Side-chain changes in a nanobody modelled against a Xanthomonas protein

The target is a lytic transglycosylase domain-containing protein from Xanthomonas, and the sequence used here may represent just one of its domains. The binder is a 126-residue nanobody (VHH). Every structure and binding outcome described below is a computational prediction, not a measurement.

Target sequence: MLLEFMDLAQQCAPTVAPQTMAALVQVESGFNPYAVGVVDGRLARQPVNLEEAVATAQQLEAGGWNFSLGIAQVNRHNLPKYKLTYAQAFDACANLRVGRD

Starting nanobody: QVQLQESGGGLVQAGGSLTLSCAVSGLTLSALAVGWFRQAPGKEREFVAAISASGGSTYYTDSVKGRFTISRDNAKNTVFLQMNSLKPEDTAVYYCAASLIVYDGYFGPEEWYQYWGQGTQVTVSS

Predicted complex (target, then binder):
């Protein structure tokens, strides 16, 4: 798992040392690519697959919540800058790429 | 998109039993904490029972403890309220409510629940 993550981090965010990225991802999501963090709130349960994660993000948006998505916890307000959909934001590689900035 | 639909209400004799169901669509039930509320004629809507998203915690208002049981069946995407030993004072419209975002406890005021059903009438005759 950690070695597999190191390969992913090197491929997807090569400008950040893999050990630095691993430490960030551990704190942000515990290596969960479907993690959703709500500002000033807590989900009743974290999503366990992409379908749930996208549905959850859509409901949070409809309710006016601020939240962060995916393995590196990219904030929803940054997704338009990178032209990412919610589904794409939960992709670990795309999330890491955006999160390195 | 999240929708809740209550069913199972009706007329029952005092001392009888009734099972209410709350079918959830638009999001998997396991993502939601669920509560039941009721409103008797001329009274404020009051909390009855709640079950956590994990299913590990349940809460009941004092007047129903030992008589009502809340449960969830994630495969059916449905929450149940088993009501035993019914009394005329249990007569009310029963609402299921769900929370995607939790606050301290599932027992909180009705404003802490983001999704609501339309209600089902329970009438307990003496």
């Amino acid at each position: 798992m950690l070695l597999e993550f190191m390969d992913l981090a090197q491929q997807c965010a090569p400008t950040v040392a893999p050990q630095t990225m691993a430490a960030l991802v551990q704190v942000e999501s515990g290596f969960n690519p479907y993690a959703v963090g709500v500002v000033d709130g807590r989900l009743a349960r974290q999503p366990v697959n992409l379908e749930e994660a996208v549905a959850t993000a859509q409901q949070l948006e409809a309710g006016g919540w601020n939240f962060s998505l995916g393995i590196a916890q990219v904030n929803r307000h940054n997704l338009p800058k990178y032209k990412l959909t919610y589904a794409q934001a939960f992709d670990a590689c795309a999330n890491l790429r955006v999160g390195r900035d | 998109q999240v929708q809740l639909q209550e069913s199972g209400g009706g007329l029952v004799q005092a001392g009888g039993s009734l099972t209410l169901s709350c079918a959830v669509s638009g999001l998997t039930l396991s993502a939601l904490a669920v509560g039941w509320f009721r409103q008797a004629p001329g009274k404020e809507r009051e909390f009855v029972a709640a079950i956590s998203a994990s299913g590990g915690s349940t809460y009941y208002t004092d007047s129903v403890k030992g008589r009502f049981t809340i449960s969830r069946d994630n495969a059916k995407n449905t929450v149940f309220l088993q009501m035993n030993s019914l009394k005329p004072e249990d007569t009310a419209v029963y609402y299921c409510a769900a929370s995607l975002i939790v606050y301290d406890g599932y027992f909180g005021p009705e404003e802490w629940y983001q999704y609501w059903g339309q209600g089902t009438q329970v009438t307990v005759s003496s």

The site on the target comprises Val38 in a strand, a loop running from Asp40 to Pro47, a helical face bearing Glu52, Ala55, Thr56, Gln59 and Leu60, and a further loop residue, Trp65. Residues are numbered sequentially along each chain, not by an antibody scheme. All changes are in the nanobody, and each design is built from and compared with the running best. At first this is the starting nanobody, which the modelling cannot place on the target with confidence.

The first design combines Ser99Arg and Leu100Phe in CDR3 and is predicted to bind more weakly than the start. Both side chains grow and one gains a positive charge, but the binding mode remains uncertain, so no contact can be cited as the cause.

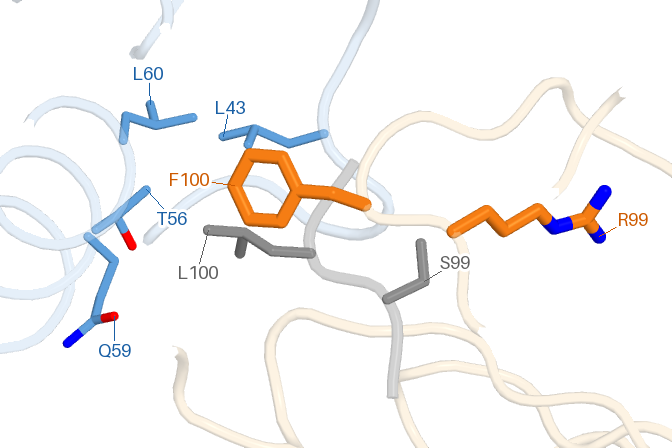
Ser99Arg and Leu100Phe with target Leu43, Thr56, Gln59 and Leu60, showing old side chains in gray, new ones in orange and target residues in blue. Only one of the repeated predictions is pictured each time, with dashes for its possible hydrogen bonds; the text counts only contacts that most of the models share.

Ala31Tyr in CDR1, paired with Leu100Glu, is expected to reduce affinity. The pair adds an aromatic ring to one loop and replaces a hydrophobic side chain with an acid in another. No dependable pose emerges.

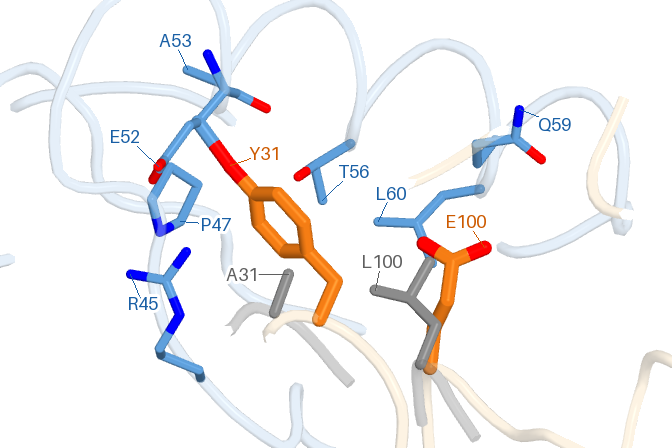
Ala31Tyr and Leu100Glu with target residues including Arg45, Glu52, Thr56 and Leu60.

Thr28Asn in CDR1 with Leu100Val is predicted to be deleterious. Position 100 stays hydrophobic but becomes shorter, and the nanobody's placement is still unresolved.

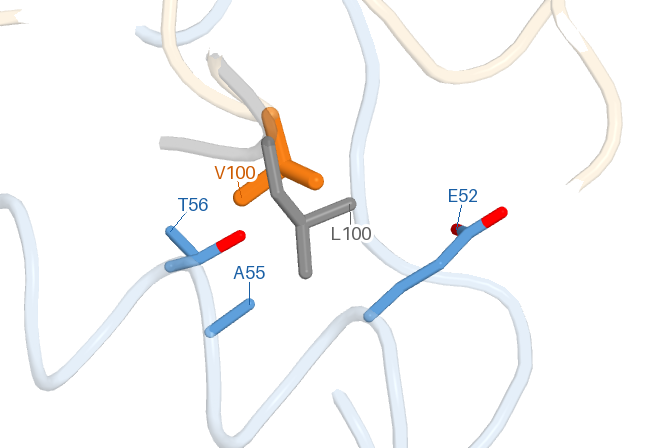
Leu100Val with target Glu52, Ala55 and Thr56, the old binder overlaid on the new pose.

Two adjacent CDR3 changes, Leu100Met and Ile101Tyr, are together predicted to diminish binding. They exchange branched aliphatic side chains for a flexible chain and a large ring, with no reliable interface to explain the result.

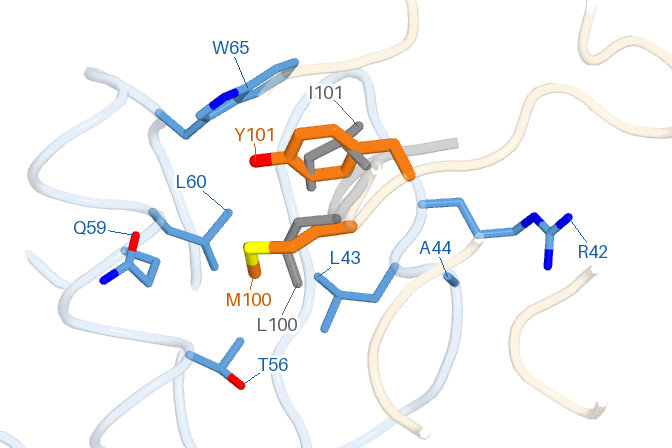
Leu100Met and Ile101Tyr with target residues including Leu43, Ala44, Leu60 and Trp65.

Farther along CDR3, Pro109Arg with Trp112Leu is predicted to be neutral. Removing a rigid proline and a bulky tryptophan leaves the pose as uncertain as before, and the start remains the running best.

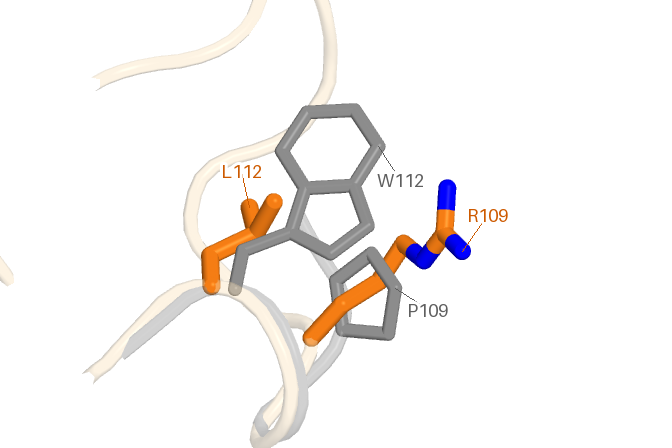
Pro109Arg and Trp112Leu, with no target residue close enough to be drawn.

The design carrying Ser99Lys and Ile101Leu is predicted to bind more weakly. As in the first design, a long basic side chain replaces the small Ser99, but with a second change present and no trustworthy pose, the loss cannot be assigned to it.

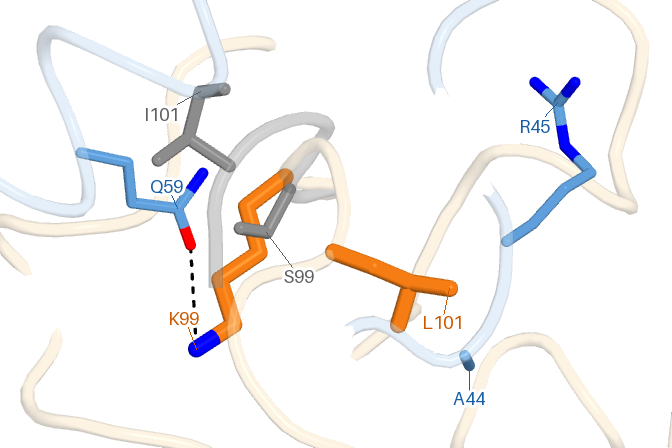
Ser99Lys and Ile101Leu with target Ala44, Arg45 and Gln59, the old binder overlaid on the new pose.

Ala31Tyr, now combined with Tyr115Arg at the end of CDR3, is expected to reduce affinity. Tyrosine at position 31 thus accompanies a predicted loss with two different partners, which hints at a poor fit, although neither model settles on a binding mode.

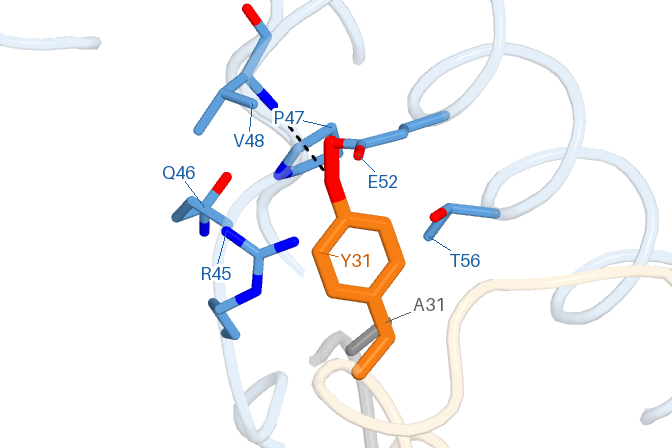
Ala31Tyr with target Arg45, Gln46, Pro47, Val48, Glu52 and Thr56.

Ser99Ala with Leu100Asn is predicted to diminish binding. The changes remove a hydroxyl from one position and make its neighbour polar, and the interface stays undefined.

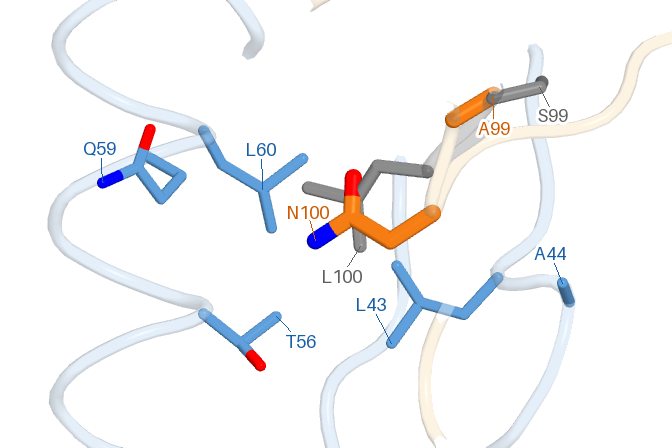
Ser99Ala and Leu100Asn with target Leu43, Ala44, Thr56, Gln59 and Leu60.

In CDR1, the combination of Ser30Glu and Leu32Arg is predicted to be deleterious. Introducing opposite charges into this loop yields no credible pose from which to infer a reason.

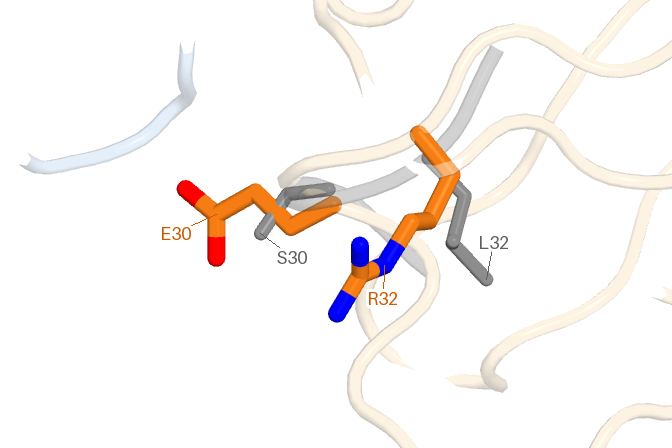
Ser30Glu and Leu32Arg, the old binder overlaid on the new pose, with no target residue near enough to appear.

With Leu100Gly and Tyr103Leu in CDR3, the nanobody is predicted to bind more weakly. Glycine removes a side chain and loosens the backbone, but the placement is again too uncertain to interpret. None of the changes so far is kept.

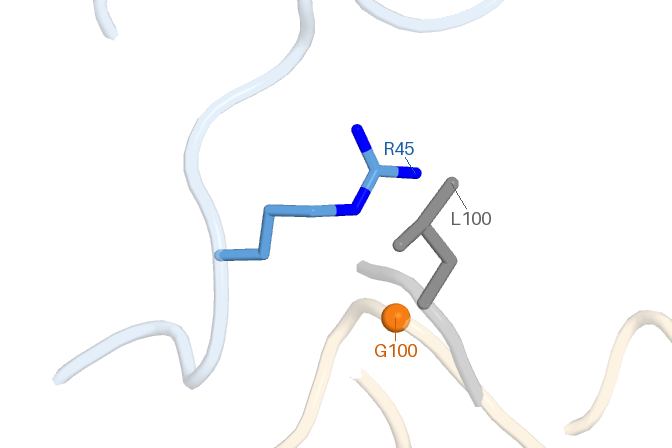
Leu100Gly with target Arg45, the old binder overlaid on the new pose.

Ala31Leu with Tyr103Arg is predicted to boost binding greatly. The nanobody now takes up a defined pose, in which Leu31 rests against target Glu52 and Arg103 lies against target Trp65. Leucine reaches farther than alanine and can cover the nonpolar part of a glutamate side chain. Arginine can lay its long chain and flat, charged tip on a tryptophan ring, potentially forming a cation–π interaction. Either could help to fix the pose, and their contributions cannot be separated. Between them in the sequence, nanobody Ile101 and Val102 engage the target loop around Arg42. This design becomes the running best.

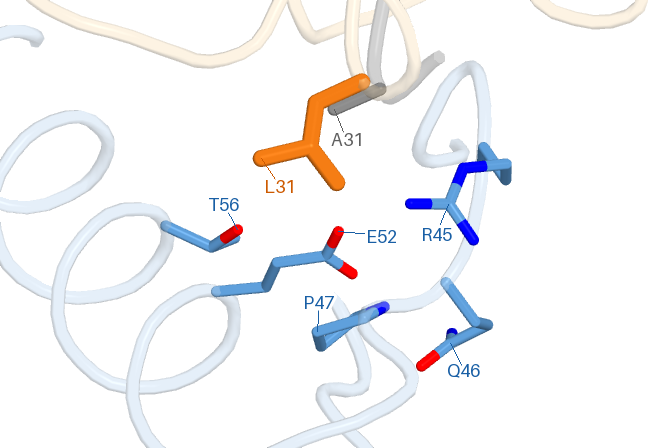
Ala31Leu with target Arg45, Gln46, Pro47, Glu52 and Thr56.

Leu32Phe with Val102Thr is expected to reduce affinity sharply. Leu32 only grazes target Ala44, whereas Phe32 presses against target Gln59. Thr102 keeps valine's main-chain hydrogen bond to target Arg42 and its contact with Ala44, but no longer packs against Arg42. Elsewhere, nanobody Thr28 loses target Glu52, while nanobody Ala53 gains target Arg45 and Leu100 gains target Leu43 and Leu60. The larger ring may shift CDR1, or the threonine hydroxyl may be ill suited to a position that packs against the target. The added contacts evidently do not compensate, and both changes are dropped.

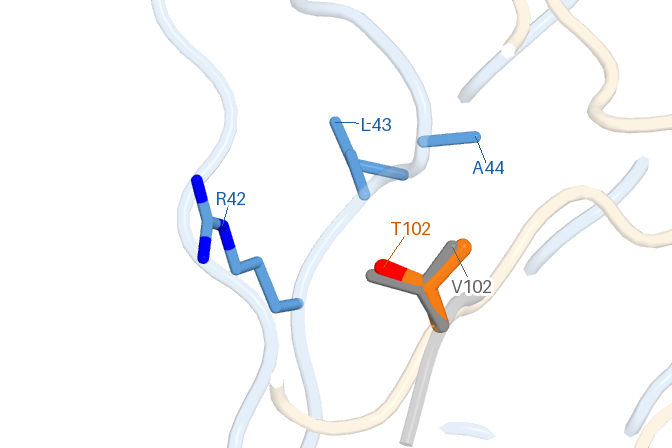
Val102Thr with target Arg42, Leu43 and Ala44.

Tyr106Arg and Pro109Gln, both in CDR3, are together predicted to be neutral. Tyr106 has only a marginal contact with target Ala44, which arginine does not retain, and neither proline nor glutamine at 109 touches the target consistently. This stretch appears to contribute little to the interface, and the running best is unchanged.

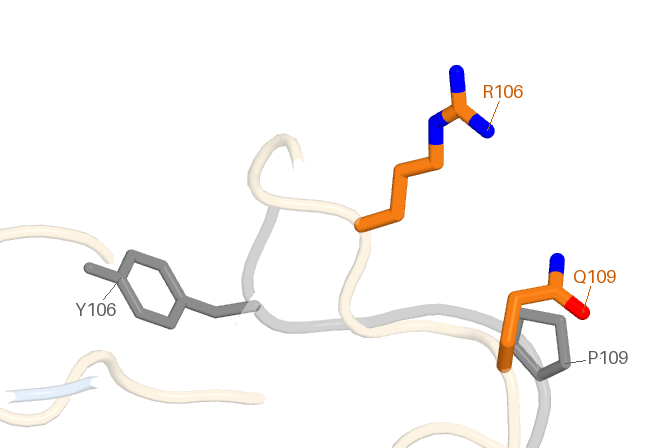
Tyr106Arg and Pro109Gln, the old binder overlaid on the new pose, with no target residue within drawing range.

The pair Ile101Val and Trp112Gln is expected to enhance affinity. Ile101 contacts target Val38, Arg42, Leu43, Leu60 and Trp65. The smaller Val101 keeps Val38 and Trp65, gives up the others and adds Gly41. Its neighbour Leu100 leaves target Gln59 and settles against Leu43 and Leu60, a better chemical match for a leucine. One reading is that trimming position 101 lets the two residues share this hydrophobic patch more comfortably. Position 112 has no stable contact with the target before or after, though an indirect effect on the loop is possible. Both changes are carried forward in the new running best.

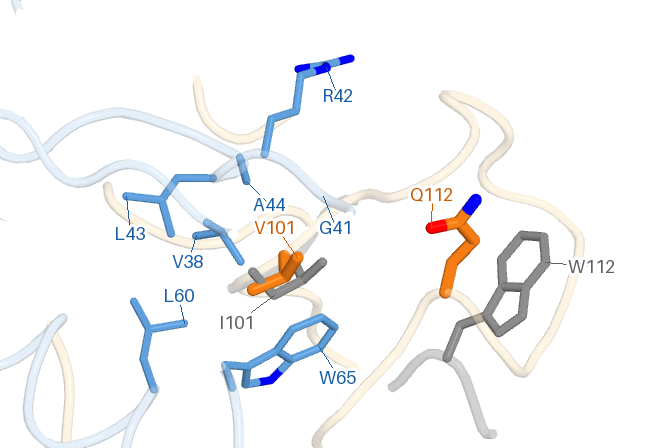
Ile101Val and Trp112Gln with target Val38, Gly41, Arg42, Leu43, Ala44, Leu60 and Trp65.

Thr28Pro with Gln114Ser in CDR3 is predicted to diminish binding. Thr28 sits against target Glu52, which proline only brushes, and serine loses the faint contact of Gln114 with target Trp65. Nanobody Leu100 also trades target Leu43 for Thr56. Proline's constrained backbone may disturb CDR1, and the weaker packing at both changed positions is consistent with the outcome. The pair is not retained.

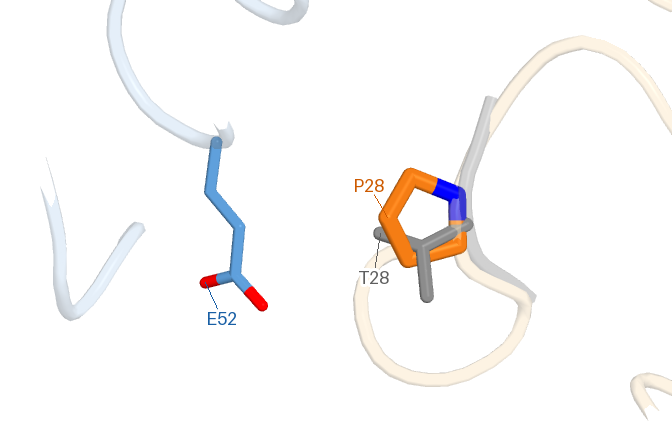
Thr28Pro with target Glu52.

Gly26Ser and Leu31Ile, both in CDR1, give a design predicted to bind much more weakly. Ser26 loses glycine's light contact with target Gln59. Where Leu31 packs against target Glu52, Ile31 merely skims Ala44, Arg45, Gln46, Glu52 and Thr56, while nanobody Leu100 picks up Thr56. Isoleucine is the same size as leucine but branches nearer the backbone, so shape may matter at position 31. The loop may also need the flexibility of glycine at 26. Neither change is kept.

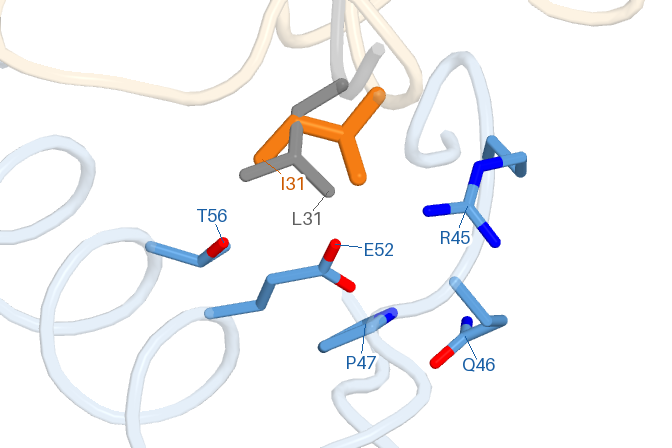
Leu31Ile with target Arg45, Gln46, Pro47, Glu52 and Thr56.

Leu100Tyr with Val101Asn is predicted to be strongly deleterious. In the running best, Leu100 packs against target Leu43 and Leu60 and forms a main-chain hydrogen bond with Ala44, while Val101 meets target Val38, Gly41 and Trp65. With the changes, the nanobody no longer has a well-defined pose. A bulky phenol and a polar amide are plausibly a poor match for this largely nonpolar patch, and the design is set aside.

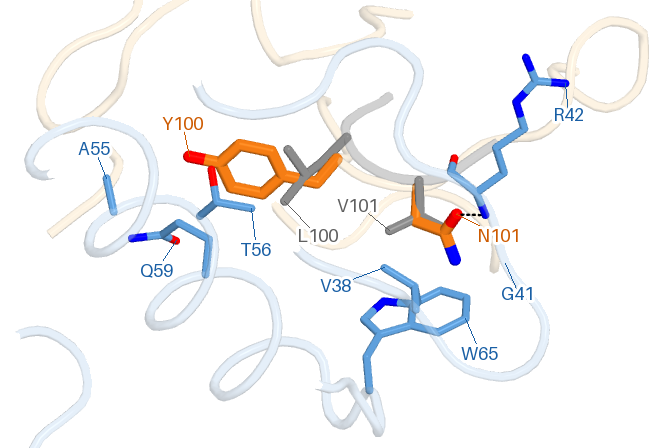
Leu100Tyr and Val101Asn with target residues including Val38, Gly41, Thr56, Gln59 and Trp65.

Val101Ile with Tyr106Arg is expected to reduce affinity. The restored isoleucine keeps target Gly41 and Trp65 but contacts Leu60 in place of Val38, and nanobody Ser30 gains a hydrogen bond to target Glu52. Position 106 makes no lasting contact with either side chain. Because Tyr106Arg was earlier part of a neutral pair, the result points toward a preference for valine at 101, although no design tests that change alone.

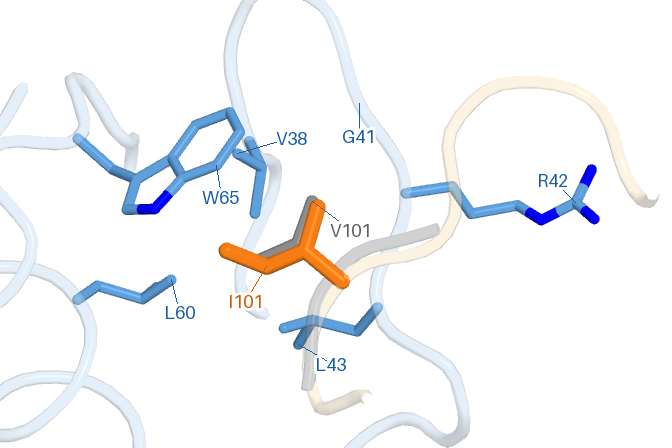
Val101Ile with target Val38, Gly41, Arg42, Leu43, Leu60 and Trp65.

The best design overall therefore carries Ala31Leu, Ile101Val, Tyr103Arg and Trp112Gln. It has a confidently modelled interface and is predicted to bind far more tightly than the start.

Final nanobody: QVQLQESGGGLVQAGGSLTLSCAVSGLTLSLLAVGWFRQAPGKEREFVAAISASGGSTYYTDSVKGRFTISRDNAKNTVFLQMNSLKPEDTAVYYCAASLVVRDGYFGPEEQYQYWGQGTQVTVSS

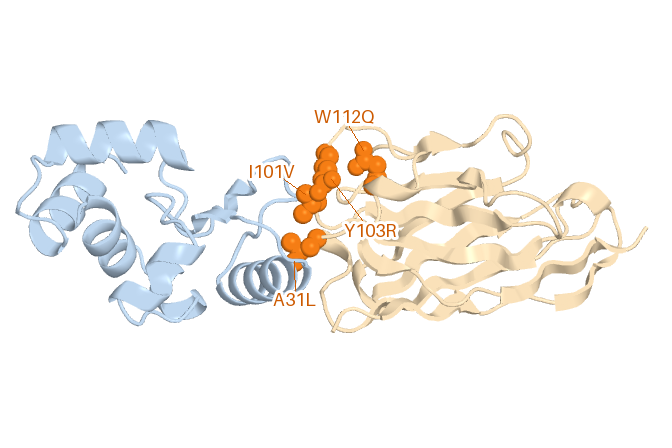
The whole final complex, with the target in pale blue, the nanobody in pale orange and the side chains that differ from the start as orange spheres.

For this target, the predictions favor an interface built on CDR3 positions 100 to 103. Leucine at 100 covers target Leu43 and Leu60, a compact valine at 101 fits against Val38, Gly41 and Trp65, valine at 102 packs on Ala44, and arginine at 103 lies on Trp65. The backbones of positions 100 and 102 hydrogen-bond to those of target Ala44 and Arg42, respectively. In CDR1, the models favor leucine at 31 and threonine at 28 against target Glu52, with Ser30 hydrogen-bonding to target Arg45 and Leu27 resting on Ala55 and Gln59. Framework Val2 also packs on target Gln59, Tyr115 hydrogen-bonds to it, and CDR2 Ala53 meets target Ala44.

The predictions weigh against replacing Leu100, against larger or polar side chains at 101, and against tyrosine or isoleucine at 31. They also counsel caution with serine at 26, proline at 28, phenylalanine at 32 and threonine at 102. Each of these was examined alongside another change, so none is individually established as the cause of a predicted loss. Nanobody positions 106, 109 and 112 make little or no contact with the target and appear the most tolerant of substitution.